# Designing a minibinder for a Halorhodospira phage tail fiber protein

The site on this phage tail fiber protein, from an unclassified Halorhodospira, mixes nonpolar side chains with charged ones across helix, strand and loop. A binder has to cover the oily groups without stranding the polar ones away from water.

Target sequence, possibly a single domain: MSGFSDHSRDMALNHVFRNGNCYVAVFNGTSEVSASGYARKPVTFSAPESAPGGGRRVRNSSAVEFDEPQANWGTVDAAAIYDSETGGNRLSEIIPLEEPREVPAGDQAIRFPAGDLSMEID

Starting 70-residue binder: SLVYPEGAETVLVRFKREDAEAFARDSPSFRRLYEEGLRRMREEGEEGDEVEIEMPFSMYLLAKALLELQ

This is the structural model for those sequences.
Amino acid sequence: MSGFSDHSRDMALNHVFRNGNCYVAVFNGTSEVSASGYARKPVTFSAPESAPGGGRRVRNSSAVEFDEPQANWGTVDAAAIYDSETGGNRLSEIIPLEEPREVPAGDQAIRFPAGDLSMEID
Amino acid sequence: SLVYPEGAETVLVRFKREDAEAFARDSPSFRRLYEEGLRRMREEGEEGDEVEIEMPFSMYLLAKALLELQ
Repeated sequence: MSGFSDHSRDMALNHVFRNGNCYVAVFNGTSEVSASGYARKPVTFSAPESAPGGGRRVRNSSAVEFDEPQANWGTVDAAAIYDSETGGNRLSEIIPLEEPREVPAGDQAIRFPAGDLSMEID
Repeated sequence: SLVYPEGAETVLVRFKREDAEAFARDSPSFRRLYEEGLRRMREEGEEGDEVEIEMPFSMYLLAKALLELQ
């Protein structure tokens, strides 16, 4: 991402992820989970910081935990940020999870500890 | 934990040419992609006040955010 300053990157990160509502959505590939018990969850991001490998990032300031699945969600293998609990606009790429997880009904809820959701501009 | 794969997602984005020119003045990387977009327009015989640029999603996010902050 040469040509843009860290200041500009920070301005964008603050504008997109810290100046309005953000919600975490999870995916099976390019399709958002749409099964019973699934709803996007609110997330708050901390101030921009240096990303490993260069660029800038914001990370979730507290854990995000989804509700207990009431139906099979399938393989949850990616996440993205939206500006609304339903519908809305996608604010980030659809980013693969380090460890995809099969999520049958009644399984342990998907959870992202603080710092686990990183939104980066390189 | 998220994994940022090499060759992150790209998107096709339409910009008004005046906005794209402004970004191209400040960013050599954006300029390169903008010039590729202009080249595709010429090859396809397309004219107009917008250009379609293929770019990494992160560059699009930055450009969109900066336009919204105006």

All structures here are modeled, so every effect on binding is a prediction rather than a measurement. At each step, a script makes substitutions in the incumbent, the best design so far.

## Step 1: E9R and L62F

E9R with L62F scores below the starting design. One reverses a loop charge and the other puts an aromatic ring in helix 3. Neither design has a reliably modeled binding position, so contacts cannot explain the drop.

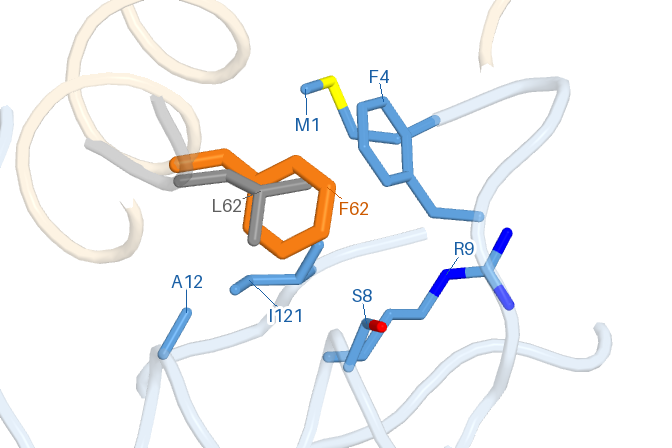
L62F near target Phe4, Ser8 and Ile121, with the old side chain gray, the new one orange and target residues blue. Throughout, dashed lines are the polar contacts of just the one model drawn; only those that persist from model to model count as bonds in the text.

## Step 2: P5I and S27M

Combining P5I and S27M also scores below the incumbent, still the starting design. Two binder loops gain nonpolar bulk, and one loses proline's rigidity, but the binder's placement remains uncertain.

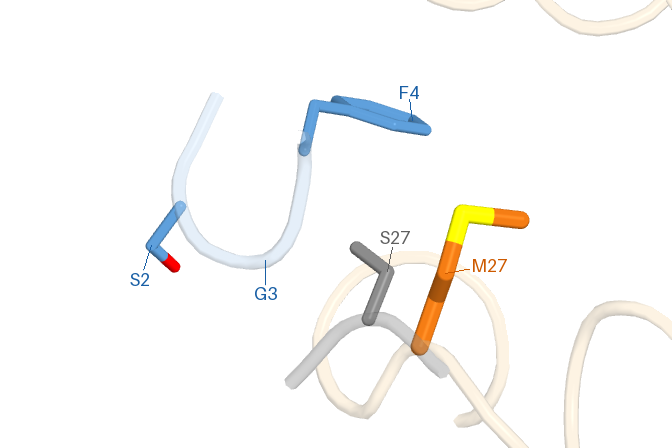
S27M with target Ser2, Gly3 and Phe4.

## Step 3: P28L and A65K

With P28L and A65K, the design scores below the incumbent. Helix 2 loses a proline and helix 3 trades a methyl group for a long, positive side chain. No dependable interface emerges.

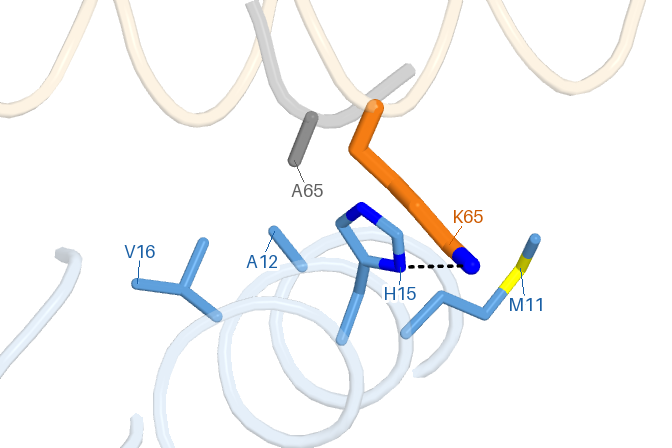
A65K beside target Met11, Ala12, His15 and Val16.

## Step 4: Y4M and F57D

The Y4M and F57D variant scores below the incumbent. It removes two aromatic rings, one from a loop and one from helix 3, where a negative charge takes its place. Without a trustworthy complex, the cause is unknown.

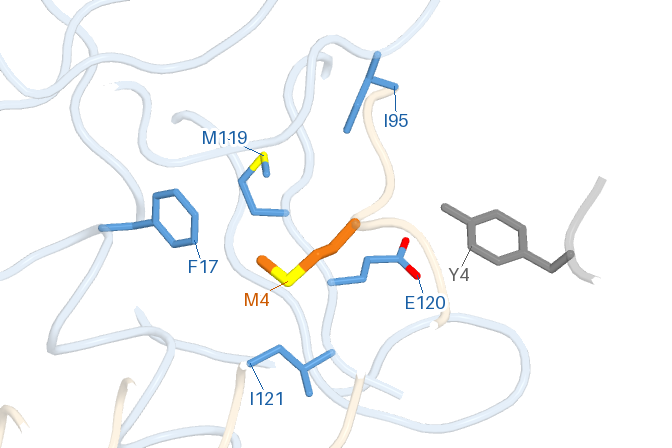
Y4M near target Ile95, Met119 and Glu120, with the old binder overlaid on the new pose.

## Step 5: S1P, P28N and L61Y

Together, S1P, P28N and L61Y score below the incumbent. The binder gains a proline at its tip, swaps another for an amide in helix 2, and acquires a phenol in helix 3. Its docking stays unresolved.

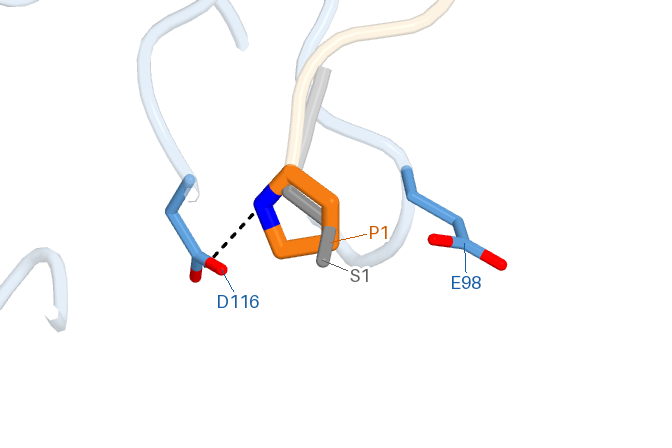
S1P next to target Glu98 and Asp116.

## Step 6: A8R, E9R and L62F

A8R, E9R and L62F yield a design that scores below the incumbent. Adding a second loop arginine to the first step's pair makes the binder more positive, but still gives no credible placement.

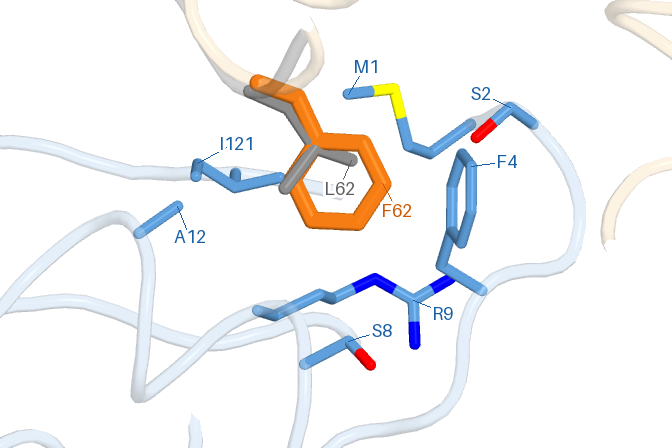
L62F among target Phe4, Ser8, Ala12 and Ile121.

## Step 7: Y4V, S29E and S58F

Y4V, S29E and S58F score about level with the incumbent, which stays. A loop side chain shrinks, helix 2 gains an acid and helix 3 gains a ring. The interface remains undefined, and the effects could be small or cancel out.

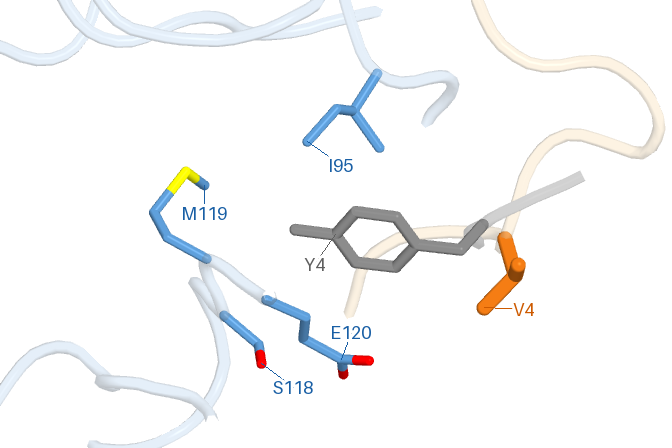
Y4V alongside target Ile95, Ser118, Met119 and Glu120.

## Step 8: A8D and F57L

Pairing A8D with F57L scores below the incumbent. The binder takes on another loop acid and exchanges a helix 3 ring for a smaller hydrophobe. There are again no reliable contacts to interpret.

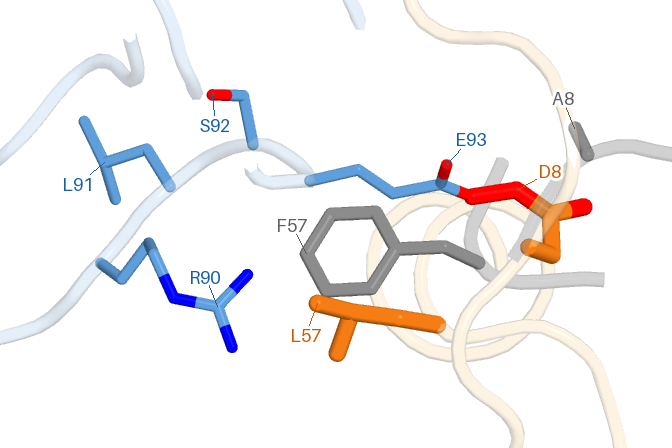
F57L and A8D with target Arg90, Leu91, Ser92 and Glu93.

## Step 9: L66I and L69R

The design carrying L66I and L69R scores below the incumbent. Helix 3 receives a beta-branched residue, generally less suited to helices, and a charge in place of a leucine. The model is too uncertain to implicate either.

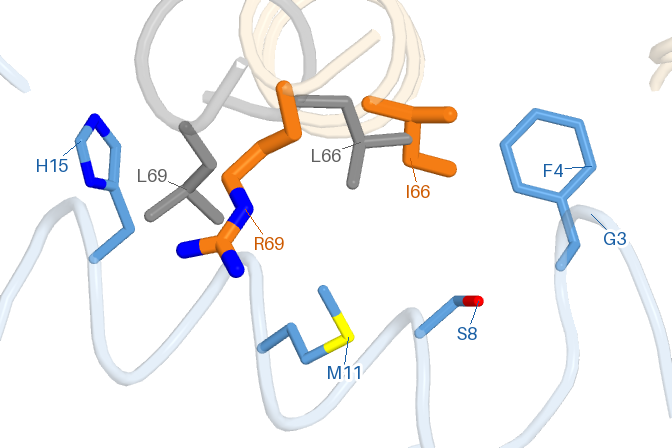
L66I and L69R near target Phe4, Ser8, Met11 and His15.

## Step 10: V3R and A8S

V3R plus A8S scores above the starting design and becomes the incumbent. The binder now has a well-defined position. Its loop residue Arg3 forms a backbone-to-backbone hydrogen bond with target Pro96 and rests against target Glu98, while binder Ser8 hydrogen-bonds to target Glu93.

Serine offers that acid a hydroxyl that alanine lacks, and arginine may suit the acidic surroundings. Either substitution, or both, could account for the gain.

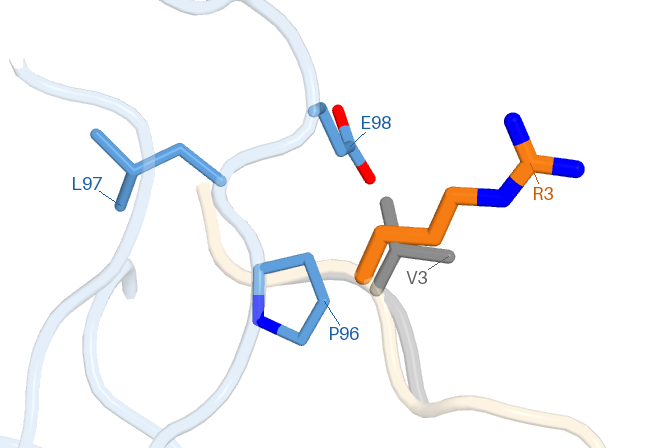
V3R with target Pro96, Leu97 and Glu98.

## Step 11: D26Y and F57L

D26Y with F57L scores far below the new incumbent, and the defined placement is lost. Binder Asp26, in helix 1, only grazes target Gly3, whereas binder Phe57 lies against target Leu91, Ser92 and Glu93. Leucine may cover that stretch less well than a flat ring, or tyrosine may crowd the target's N-terminus.

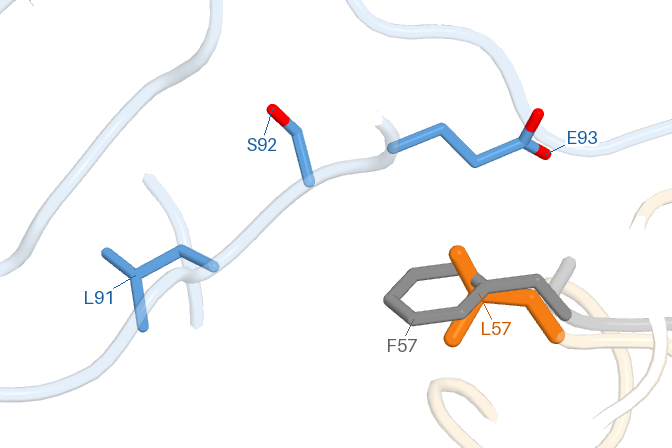
F57L beside target Leu91, Ser92 and Glu93.

## Step 12: F30R, A65Q and L66Y

The trio F30R, A65Q and L66Y scores far below the incumbent and no longer docks convincingly. In the incumbent, binder Phe30 and Leu66 both touch target Phe4, with Leu66 also reaching target Ser8, and binder Ala65 meets target Ala12. All three replacements bring polar groups into this largely nonpolar packing, a plausible but shared cause.

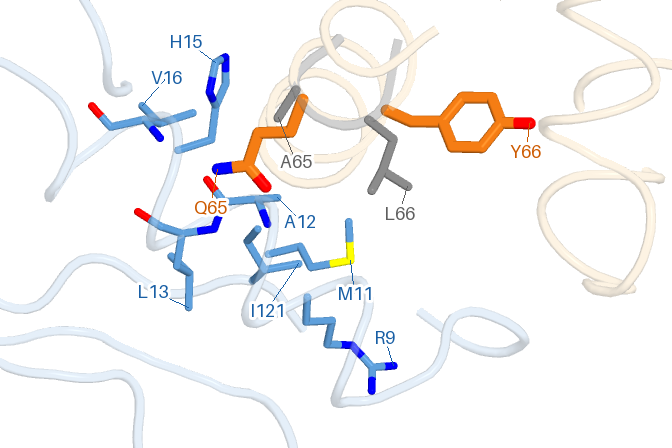
L66Y and A65Q near target Met11, Ala12 and His15, with the variant overlaid on the earlier design's pose.

## Step 13: Y4E and E68T

With Y4E and E68T, the binder scores far below the incumbent and its position becomes uncertain. The original Tyr4 contacts target Ile95, Ser118 and Glu120 and hydrogen-bonds to the target backbone from Ser118 to Glu120. Binder Glu68, in helix 3, touches and hydrogen-bonds to target His15. A new acid near target Glu120 may be repelled, and threonine may be too short to reach the histidine.

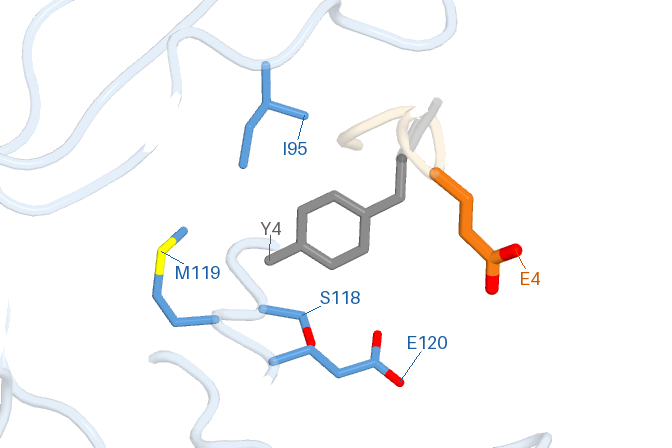
Y4E with target Ile95, Ser118, Met119 and Glu120.

## Step 14: S1N and R3I

S1N and R3I together score below the incumbent, leaving no dependable complex. Binder Ser1 and Arg3 hold the target loop through backbone hydrogen bonds, Ser1 to Glu98 and Asp116, and Arg3 to Pro96. The replacements could in principle make the same bonds, so these contacts do not readily explain the decline.

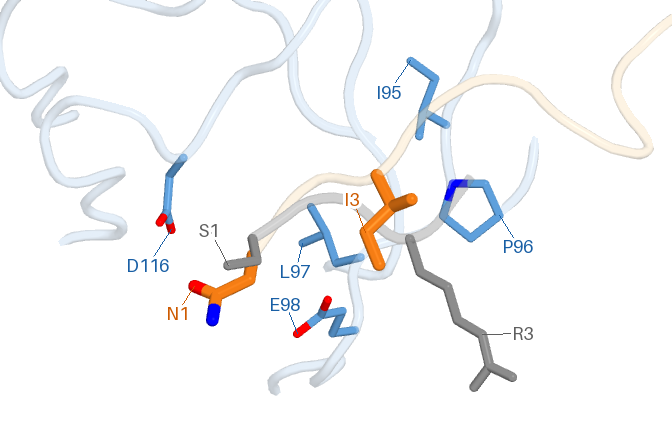
S1N and R3I along target Pro96, Glu98 and Asp116.

## Step 15: E9L and L66N

The E9L and L66N variant scores far below the incumbent and lacks a clear docking position. Binder Glu9 makes a backbone hydrogen bond to target Glu93, though their like charges sit close. Any relief from removing that repulsion is not enough. Asparagine may be a poor replacement for binder Leu66 against target Phe4, but the two effects cannot be separated.

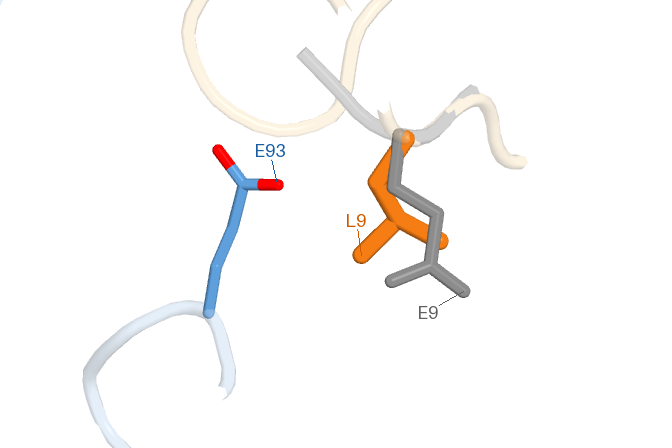
E9L near target Glu93, with the variant overlaid on the earlier design's pose.

## Step 16: L2V and F30V

L2V combined with F30V scores below the incumbent, and the placement becomes unreliable. Binder Leu2 nestles against target Ile95 and Leu117, and Phe30, in helix 2, against target Phe4. Both valines are still hydrophobic but smaller, which suggests that reach matters at one or both positions.

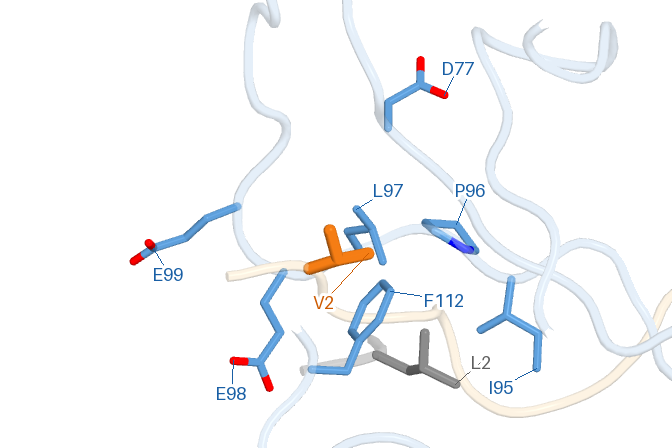
L2V near target Ile95 and Leu97, with the variant overlaid on the earlier design's pose.

## Step 17: Y4K and D26S

Y4K with D26S scores far above the incumbent and replaces it. Binder Lys4 gives up the tyrosine's contacts around target Ile95 and Glu120 and hydrogen-bonds to the backbone of target Pro52. Binder Ser26 brushes target Ser2 as well as Gly3. Elsewhere, binder Arg3 gains packing against target Pro96, and binder Pro28 and Ser29 engage target Ser2, the latter through a backbone hydrogen bond.

Tyrosine is evidently dispensable here. Both substitutions make the binder less negative, which may suit this acid-rich target, and the smaller serine may let the target's N-terminus settle closer. Neither is tested alone.

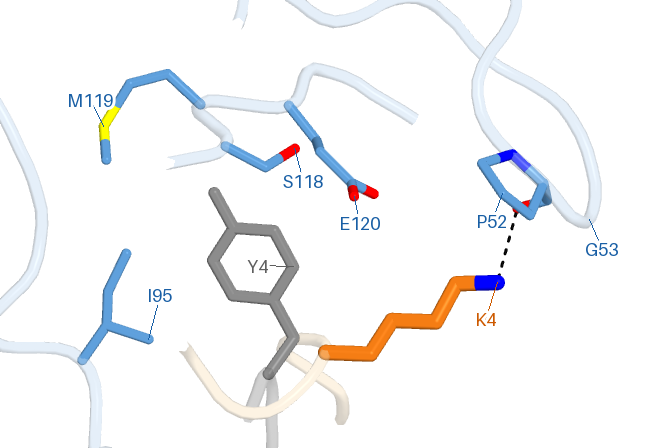
Y4K with target Pro52, Gly53, Ile95 and Glu120.

## Step 18: R3A, P5K and A63V

R3A, P5K and A63V score above the incumbent and are carried forward. Binder Ala3 keeps arginine's backbone bond to target Pro96 and its packing against Pro96 and Glu98, so these contacts do not need the long, charged side chain. Binder Lys5 forms a salt bridge with target Glu93, which proline only skimmed. In helix 3, Val63 reaches target Phe4, where alanine had no consistent contact. Both new interactions plausibly contribute.

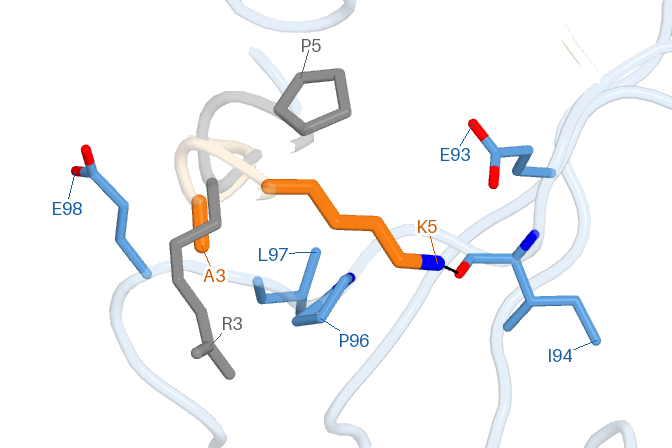
R3A and P5K beside target Glu93, Pro96 and Glu98.

## The resulting design

The best design overall comes from step 18: SLAKKEGSETVLVRFKREDAEAFARSSPSFRRLYEEGLRRMREEGEEGDEVEIEMPFSMYLLVKALLELQ

It carries V3A, Y4K, P5K, A8S, D26S and A63V, scores far above the start, and has a confidently predicted interface.

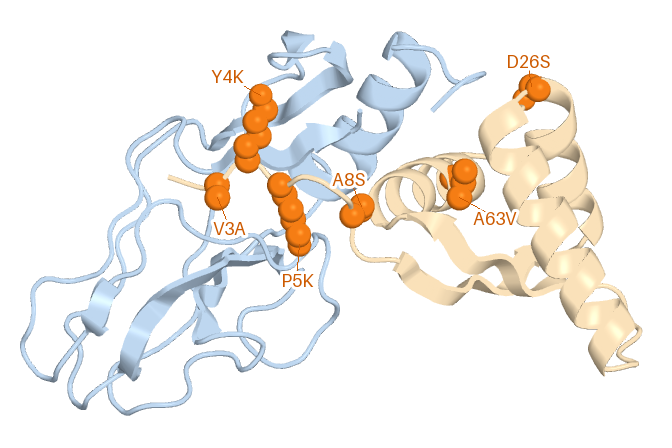
The final complex, with the target pale blue, the binder pale orange and side chains that differ from the start as orange spheres.

## What this target wants from a binder

The predictions favor an N-terminal binder segment that follows the target's acidic loop. Ser1 and Ala3 bond to its backbone, and Leu2 covers target Ile95 and Leu117. Binder Lys5 and Ser8 supply a positive charge and a hydroxyl for target Glu93, while binder Glu9 pairs with target Arg90. Lys4 comes with a large gain, although its bond to target Pro52 is not among the final contacts.

They also favor hydrophobic cover for target Phe4, from binder Phe23, Leu62, Val63 and Leu66, with small polar Ser27 and Ser29 bonding to target Ser2. Along helix 3, the binder's Phe57 lies on target residues 91 to 93, and its nonpolar Leu61, Ala65 and Leu69 face the target helix. Binder Glu68 provides a hydrogen bond to target His15.

Avoid polar replacements at binder positions 30, 65 and 66, smaller hydrophobes at 2, 30 and 57, an acid at 4 and a bulky ring at 26. These cautions are inferences, since every one comes from substitutions made in combination.